# Designing a nanobody against an ester cyclase

The target is an ester cyclase from the Terrabacteria group.

Target sequence: MPDTELERNKAVVRRMVDEVLNEGRLDAIDELYAPALAAGARRWIAPFRASFPDMHMDVVDLIAEGDKVVGRFTCSGTHLGEWLRDAPTGRRFEKVDEVYIFRLRAGRIIHAWGIEDTLGRLEQLGLR

Starting nanobody, numbered sequentially rather than by an antibody scheme: QVQLVESGGGLVQAGDSLRLSCAASGLTGTITVVGWFRQAPGREREFVASINIDTGTTYGTDSVKGRFAISRDNAKNTMYLQMNSLKPEDTAVYYCAAVIKSLRGINTLYWGQGTQVTVSS

Structure prediction before any mutation:
């Protein structure tokens, strides 16, 4: 009863947040993403972690339906590397909202689309 | 308990050099990023320089570029800020900060207590 496909899909997204984003286990990308997306995910995630090495993503909501998981997250971190061509400011951002829609097949992410409050992050970092 | 202790501050004249040290102790994980910050009286604390240990990439704020260099001694868990061609505007308390990855993989930013640098004209 608790082992539905919907719950398994949410668990994959939760593992991506915990292991890849928060713990920096970039090798876990190959476990959690379809092979066709793994390089792209690494190109997106690794530089973000370099810009904000103490980043932490909190899962606020996970909603699954069909082959999709919608995640609402908040992200915090300290600007200690280049981000969006801006040199590090050393300032901290807190609880910046992010929403992503993941599509999964056979326990792997095959598509991700999302929106982040980038203006809010820029304002908190003093870059706006 | 992780502790970062800065040393090497002092009173110098414009044009002089100083090397600040940041010694880390009580580590239960690995240092992944080191940063130096400074705070002058009546101003907000500002970023000076950082180094990402994993990539070797360094950054420095524009006002110190070409004058300050950050480095690390891996064997001693000691980080340095070499400050050359010091100006009165560099007068501040200098803080070391480090991102330390715990055995569980969680990254946490720690701060030192600060060391005073005073540059007279």
């Amino acid at each position: 009863m608790p082992d539905t496909e919907l719950e398994r899909n949410k668990a994959v997204v939760r593992r991506m947040v915990d292991e890849v984003l928060n713990e920096g286990r970039l090798d876990a990308i190959d476990e959690l993403y379809a092979p066709a997306l793994a390089a792209g995910a690494r190109r997106w995630i690794a530089p973000f972690r370099a810009s904000f090495p103490d980043m932490h993503m909190d899962v606020v909501d996970l909603i699954a339906e069909g082959d999709k998981v919608v995640g609402r997250f908040t992200c915090s971190g300290t600007h200690l590397g280049e981000w969006l061509r801006d040199a590090p400011t050393g300032r901290r951002f807190e609880k910046v909202d992010e929403v992503y829609i993941f599509r999964l097949r056979a326990g792997r992410i095959i598509h991700a689309w999302g929106i982040e409050d980038t203006l809010g992050r820029l304002e908190q970092l003093g870059l706006r | 308990q992780v502790q970062l202790v800065e040393s090497g501050g002092g009173l110098v004249q414009a044009g002089d050099s100083l090397r600040l040290s940041c010694a880390a102790s009580g580590l239960t994980g690995t240092i992944t990023v080191v940063g130096w910050f400074r705070q002058a009286p009546g101003r907000e604390r500002e970023f000076v320089a950082s180094i990402n240990i994993d990539t070797g990439t360094t950054y420095g704020t524009d006002s110190v570029k070409g004058r300050f260099a950050i480095s690390r001694d891996n064997a001693k868990n000691t980080m340095y800020l070499q400050m050359n061609s010091l100006k009165p505007e560099d007068t501040a308390v200098y803080y070391c900060a480090a991102v330390i990855k715990s055995l569980r993989g969680i990254n946490t930013l720690y701060w030192g207590q600060g060391t005073q640098v005073t540059v007279s004209s």

Every structure and binding effect described here is computed; none is measured.

## CDR3 and its neighbours in CDR2

In the binder's CDR3, Gly105 grazes target Asn22 and Glu23, and Leu109 rests on target Thr78. What does changing glycine 105 to tryptophan and leucine 109 to tyrosine do to affinity?

It lowers predicted affinity sharply, and the starting design remains the running best. The mutant has no reliable modelled pose. Two large rings may be more than this loop can fit against the target, but neither can be blamed alone.

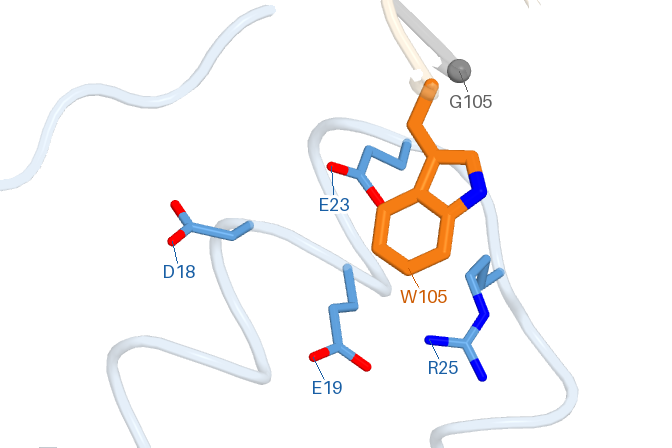
Glycine 105 to tryptophan is laid onto the earlier pose near target Asp18, Glu19, Glu23 and Arg25, with the old residue gray, the new one orange and the target's residues blue. Here and below, any dashes link polar atoms that lie close in one sampled model; only those that persist from model to model count as bonds in the text.

Binder Asn107 lies against target Pro53 and Asp54 and hydrogen-bonds to the Pro53 backbone. Would asparagine 107 to histidine be a gain or a loss for binding?

A predicted gain, and this mutant becomes the running best. His107 gives up Pro53 but hydrogen-bonds to target Arg49 and the backbone of target Asn22, while lying against Glu23 and Asp54. Its flat ring can both donate and accept hydrogen bonds, which probably suits this polar patch.

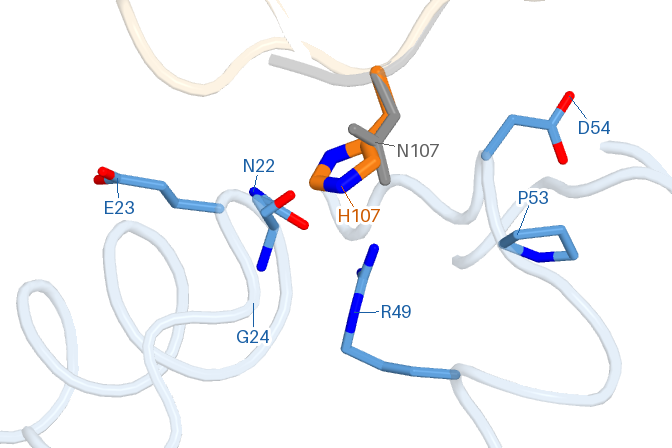
Asparagine 107 to histidine is shown among target Asn22, Glu23, Arg49, Pro53 and Asp54.

Binder Asn52, in CDR2, only brushes target Ala50, and Arg104, in CDR3, brushes target Glu23. Does changing asparagine 52 to aspartate and arginine 104 to asparagine strengthen or weaken the complex?

It weakens the modelled complex, so both are dropped. Neither new residue keeps a steady contact. The pair makes the binder more negative, which could be unwelcome near acidic target residues, but the contacts themselves explain little.

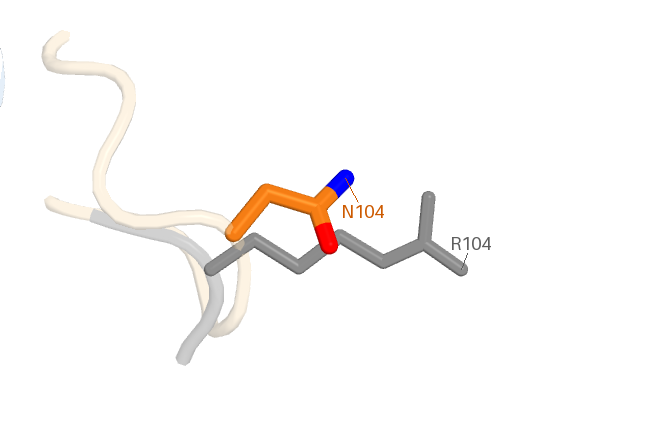
Arginine 104 to asparagine is shown with no target residue close enough to draw.

Binder Val99, in CDR3, sits against target Pro53 and Asp54, while Arg104 still skims target Glu23. Is binding preserved, improved or reduced following valine 99 to arginine together with arginine 104 to asparagine?

Predicted binding is greatly reduced, and the running best stands. No trustworthy pose emerges. A long, charged side chain may fit poorly where compact valine meets the proline ring, although this mutant does not separate the two substitutions.

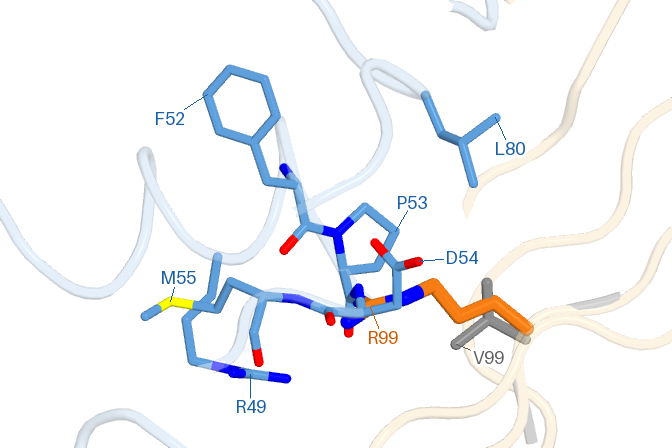
Valine 99 to arginine is laid onto the earlier pose near target Arg49, Pro53, Asp54 and Leu80.

Binder Tyr59, in CDR2, covers target Gly81, Glu82 and Pro88 and hydrogen-bonds to the Glu82 backbone; Leu109 meets target Thr78. Would tyrosine 59 to glutamate with leucine 109 to alanine hurt how this binder sticks?

Yes, it is predicted to hurt, and neither is kept. Glu59 finds no lasting contact, and Ala109 hardly reaches target Leu80. The binder shifts, its Val33 and Ser50 losing target Leu80 and its Phe47 losing target Thr89. Removing two packing side chains at once plausibly loosens the wider interface.

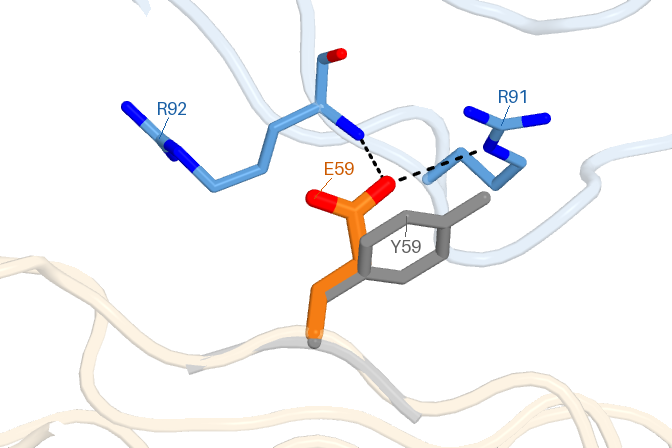
Tyrosine 59 to glutamate is shown near target Arg91 and Arg92, with the old binder laid onto the new pose.

Binder Val99 touches target Pro53 and Asp54, Lys101 leans on target Glu23 and hydrogen-bonds to its backbone, and Gly105 grazes target Asn22 and Glu23. Can a mutant with valine 99 to glycine, lysine 101 to isoleucine and glycine 105 to serine out-bind the running best?

No, it is predicted to fall far short and is discarded. It cannot be placed on the target with confidence. Lost packing at 99, lost positive charge beside target Glu23 and reduced backbone freedom at 105 could each contribute.

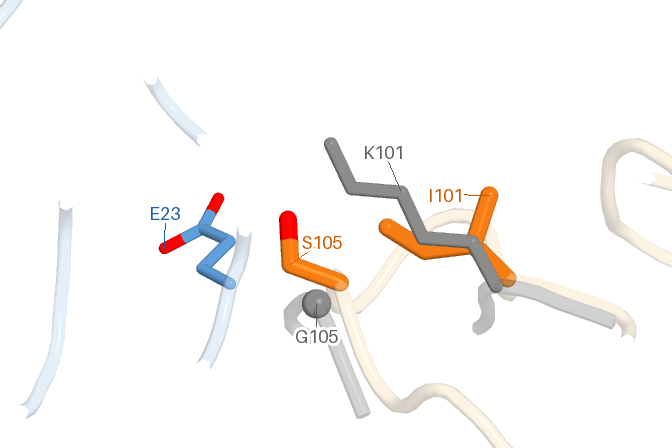
Glycine 105 to serine and lysine 101 to isoleucine are laid onto the earlier pose beside target Glu23.

With His107 in place, binder Gly105 still lies lightly by target Asn22 and Glu23, and Leu109 against target Thr78. What does changing glycine 105 to tyrosine and leucine 109 to tyrosine do to affinity?

It lowers computed affinity steeply, leaving the running best unchanged. Again there is no dependable pose. This mutant shares both Tyr109 and a ring at 105 with the tryptophan mutant, so either feature could be the cause.

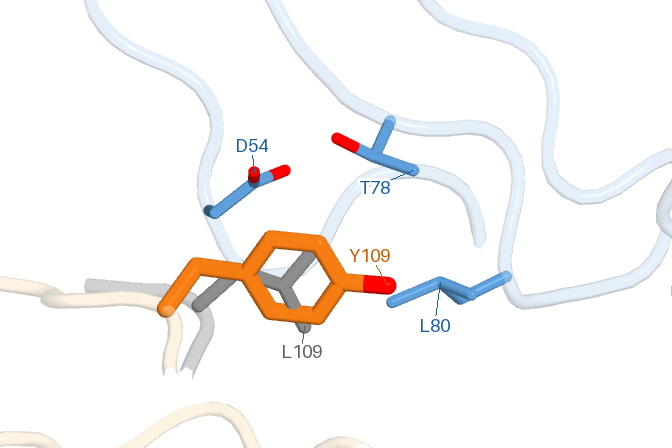
Leucine 109 to tyrosine is laid onto the earlier pose near target Asp54, Thr78 and Leu80.

Binder Ser102, in CDR3, has no steady partner on the target, and Arg104 only skims target Glu23. Would serine 102 to arginine with arginine 104 to serine be a gain or a loss?

A gain in predicted binding, and both join the running best. Arg102 makes no lasting contact, and Ser104 skims Glu23 as its predecessor did. The swap moves a positive charge along the loop without altering net charge, and the contacts do not explain the benefit.

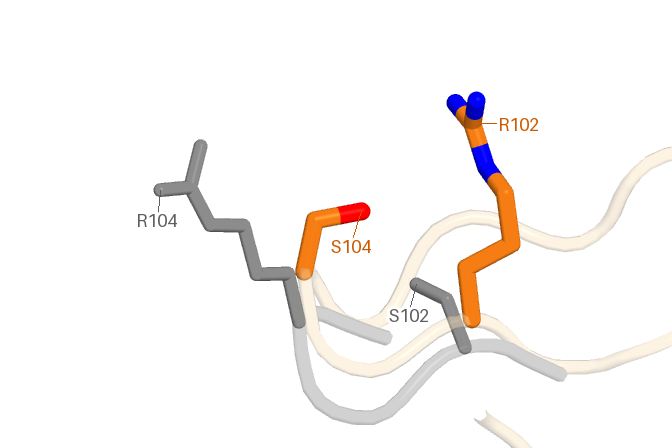
Arginine 104 to serine and serine 102 to arginine are shown with no target residue near enough to draw.

## CDR1 and the target's Leu80 loop

Binder Val33, in CDR1, rests on target Pro53 and Leu80, and Val99 on target Pro53 and Asp54. Does changing valine 33 to tyrosine and valine 99 to leucine strengthen or weaken the complex?

It is predicted to weaken it greatly, so the pair is set aside. Leu99 keeps valine's partners, while Tyr33 leaves Pro53, stays against Leu80 and hydrogen-bonds to its backbone. The pose moves: binder Phe37, His107 and Leu109 gain contacts, while Phe47, Ser50 and Tyr59 lose some. Enlarging two residues that face the same proline may crowd it.

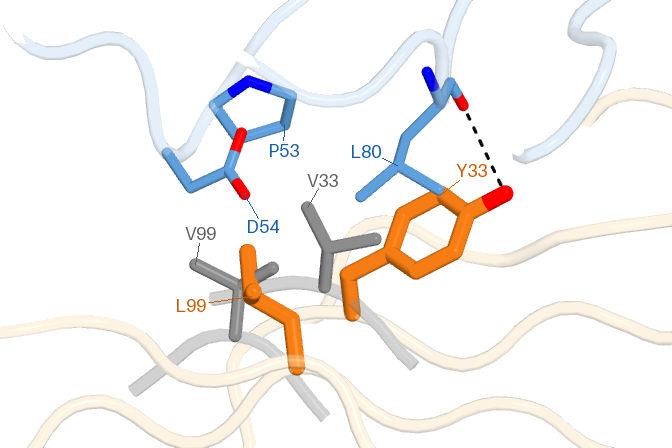
Valine 99 to leucine and valine 33 to tyrosine are shown with target Pro53, Asp54 and Leu80.

Binder Val33 meets target Pro53 and Leu80, Tyr59 holds target Gly81, Glu82 and Pro88, and Ile106, in CDR3, brushes target Asn22 and His56. Is binding preserved, improved or reduced following valine 33 to tyrosine, tyrosine 59 to histidine and isoleucine 106 to lysine?

Predicted binding is improved, and all three are carried forward. Tyr33 keeps both Pro53 and Leu80 and adds a hydrogen bond to the Leu80 backbone; His59 and Lys106 have no steady partners. Binder Phe37 gains target Pro88 and Leu109 gains target Asp54 and Leu80, though Phe47 loses target Thr89 and Ser50 its bond to Leu80. Tyr33 may fit better beside valine at 99 than beside leucine, but its share of the gain is not isolated.

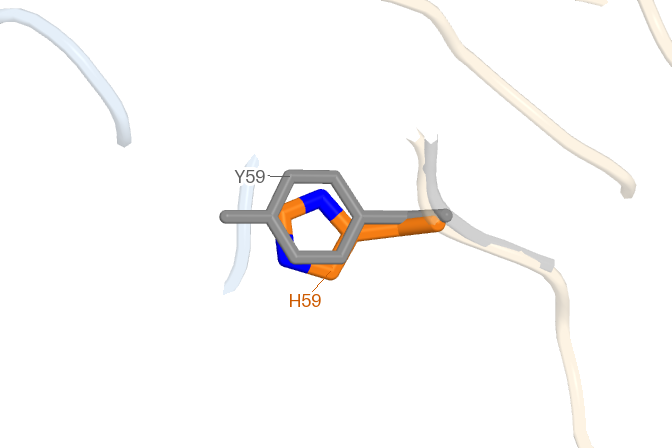
Tyrosine 59 to histidine is shown with the old binder laid onto the new pose and no target residue close enough to draw.

## CDR3 from target Glu23 to Thr78

Binder Tyr33 now holds target Pro53 and Leu80, Arg102 has no steady contact, and His107 links target Asn22, Glu23, Arg49 and Asp54. Would tyrosine 33 to valine, arginine 102 to serine and histidine 107 to glycine hurt binding?

Yes, they are predicted to hurt badly, and none is kept. Val33 still packs but lacks the hydrogen bond, Ser102 stays free, and Gly107 scarcely reaches Asp54. Binder Phe37 and Leu109 lose their recent gains, and Lys101 ends up near the like charge of target Arg49. Losing hydrogen bonds at both 33 and 107 probably accounts for part of the drop.

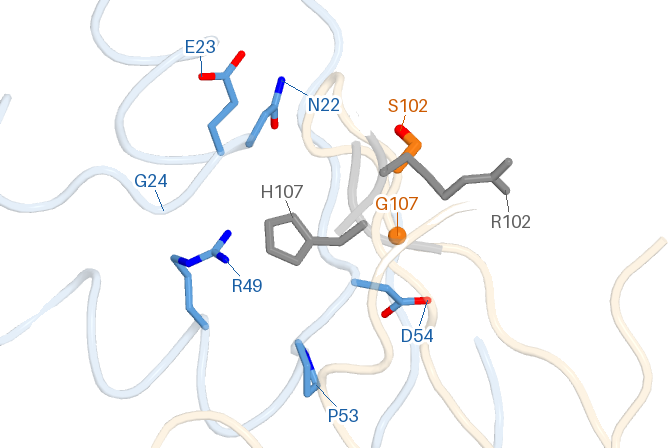
Histidine 107 to glycine and arginine 102 to serine are shown with target Asn22, Glu23, Arg49 and Asp54.

Binder Lys101 hydrogen-bonds to the backbone of target Glu23, Gly105 grazes target Asn22 and Glu23, and Leu109 nestles among target Asp54, Thr78 and Leu80. Can a mutant with lysine 101 to asparagine, glycine 105 to histidine and leucine 109 to tyrosine out-bind the running best?

No, its predicted binding falls far short, and it is dropped. His105 settles against Glu23, but Asn101 only brushes that residue, Tyr109 keeps only Asp54, and binder His107 loses its bond to target Arg49. Rings at 105 and 109 have lost each time they appear together, perhaps because they disturb how CDR3 sits.

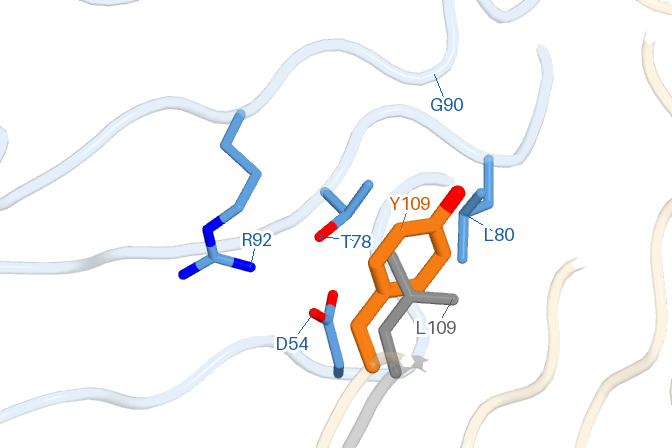
Leucine 109 to tyrosine is shown among target Asp54, Thr78, Leu80, Gly90 and Arg92.

Binder Val99 remains against target Pro53 and Asp54. What does valine 99 to isoleucine, on its own, do to affinity?

It lowers predicted affinity, so valine stays. Ile99 keeps both partners and also reaches target Leu80, but binder Leu109 loses target Asp54. The space seems so closely fitted that one extra carbon unsettles a neighbour. An added contact need not mean a better interface.

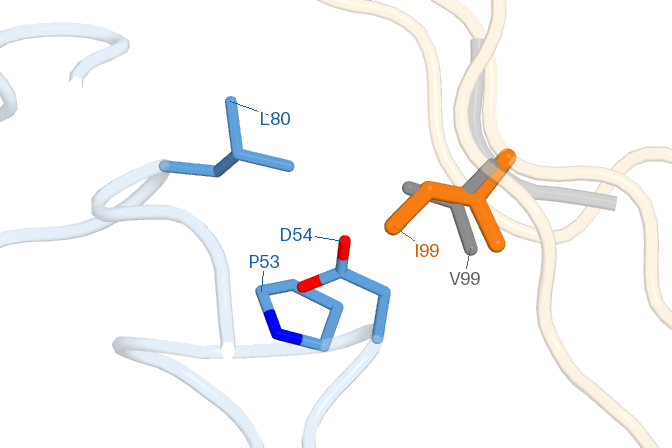
Valine 99 to isoleucine is shown beside target Pro53, Asp54 and Leu80.

Binder Asn52 brushes target Ala50, while His107 hydrogen-bonds to target Asn22 and Arg49 and lies against Glu23 and Asp54. Would asparagine 52 to valine with histidine 107 to valine be a gain or a loss?

A loss in computed binding, and the running best holds. Val52 has no steady contact, and Val107 retains only Asp54. Valine's side chain cannot hydrogen-bond, which makes 107 the likelier cause, though 52 may contribute.

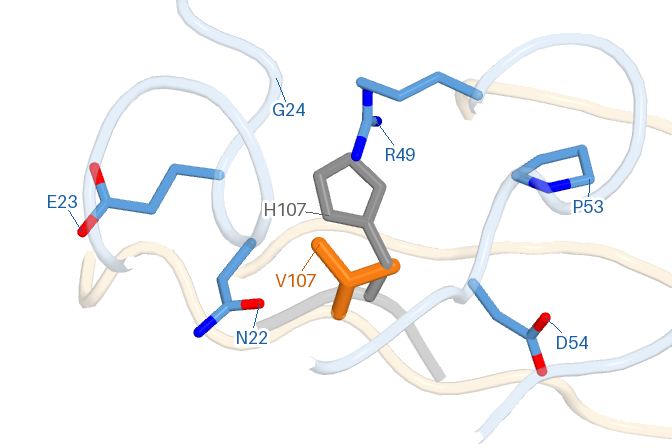
Histidine 107 to valine is shown among target Asn22, Glu23, Arg49, Pro53 and Asp54.

In CDR3, binder Ile100 has no lasting target contact, Ser104 skims target Glu23, and His107 bridges target Asn22 and Arg49. Does changing isoleucine 100 to valine, serine 104 to aspartate and histidine 107 to proline strengthen or weaken the complex?

It weakens the predicted complex, and all three are left behind. Val100 and Asp104 find no steady partners, and Pro107 only grazes target Asn22, Pro53 and Asp54. The missing histidine bonds are again a plausible reason, possibly along with proline's constraint on the loop.

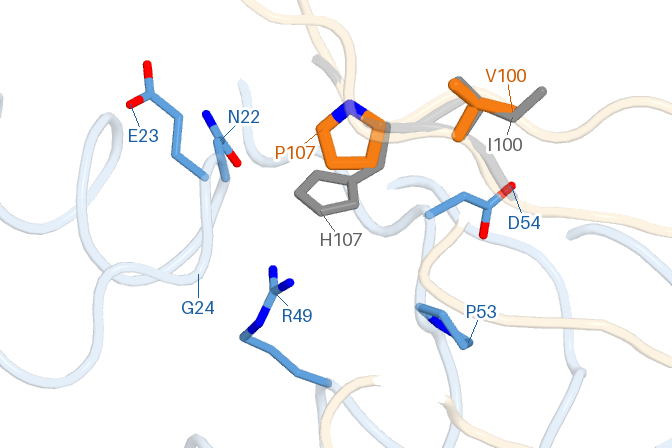
Histidine 107 to proline and isoleucine 100 to valine are shown with target Asn22, Arg49, Pro53 and Asp54.

Binder Tyr33 lies on target Pro53 and Leu80, bonding to the latter's backbone, and Leu109 touches target Asp54, Thr78 and Leu80. Is binding preserved, improved or reduced following tyrosine 33 to threonine and leucine 109 to asparagine?

It is expected to be reduced, so neither is adopted. Thr33 keeps Pro53, and Asn109 keeps Asp54 and Thr78, but both let go of Leu80. Small polar side chains probably cover that hydrophobic residue poorly.

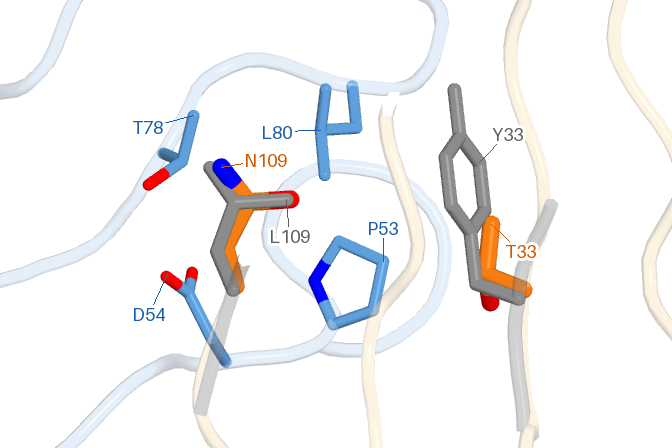
Leucine 109 to asparagine and tyrosine 33 to threonine are shown with target Pro53, Asp54, Thr78 and Leu80.

Binder His107 engages target Asn22, Glu23, Arg49 and Asp54, and Leu109 spans target Asp54, Thr78 and Leu80. Would histidine 107 to leucine with leucine 109 to arginine hurt how this binder sticks?

Yes, it is predicted to hurt, and the running best is retained. Leu107 touches only Glu23. Arg109 keeps Asp54 and Thr78 and hydrogen-bonds to the latter, but trades Leu80 for target Arg92. That meeting of like charges and the lost histidine bonds likely outweigh the new bond.

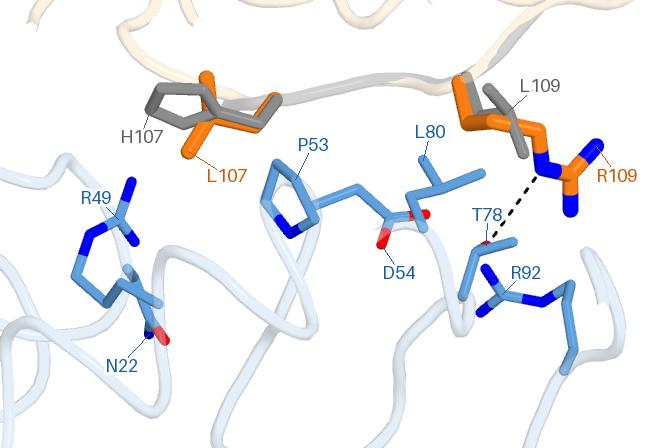
Histidine 107 to leucine and leucine 109 to arginine are shown with target Asn22, Arg49, Asp54, Thr78, Leu80 and Arg92.

## The whole interface

The best design overall is predicted to bind far better than the start, and its interface is modelled with confidence. Its new residues are Tyr33, His59, Arg102, Ser104, Lys106 and His107.

Final sequence: QVQLVESGGGLVQAGDSLRLSCAASGLTGTITYVGWFRQAPGREREFVASINIDTGTTHGTDSVKGRFAISRDNAKNTMYLQMNSLKPEDTAVYYCAAVIKRLSGKHTLYWGQGTQVTVSS

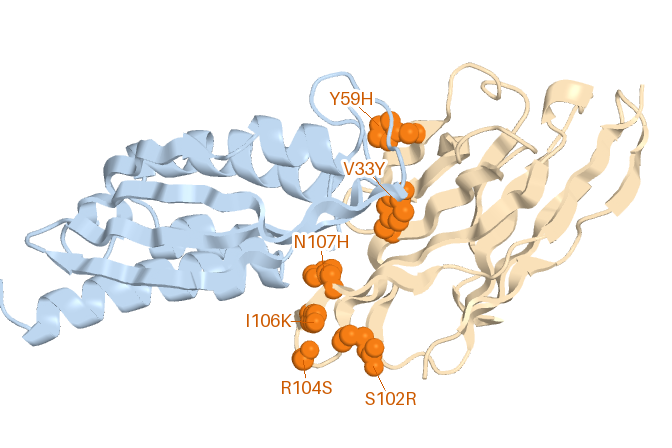
The final complex is shown with the target pale blue, the binder pale orange and the side chains that differ from the start as orange spheres.

The predictions favor a binder that covers target Pro53 and Leu80 with closely fitted side chains: tyrosine at 33, which also bonds to the Leu80 backbone, compact valine at 99 and leucine at 109. At the polar patch of target Asn22, Glu23, Arg49 and Asp54, they favor a hydrogen-bonding histidine at 107, the only gain traced to a single substitution, with binder Lys101 bonding to the Glu23 backbone. The framework supplies the rest, though no mutant tests it: binder Phe37, Phe47 and Trp111 lay their rings along target Pro88 to Gly90, and binder Glu44 forms a salt bridge with target Arg91.

The predictions disfavor replacing binder Val99, even with isoleucine. On the evidence of combined substitutions, they also disfavor giving up His107, pairing rings at 105 and 109, uncovering target Leu80, and bringing like charges close to target Arg49 or Arg92. Binder positions 59, 102, 104 and 106, which end with little or no target contact, appear to leave more room for change.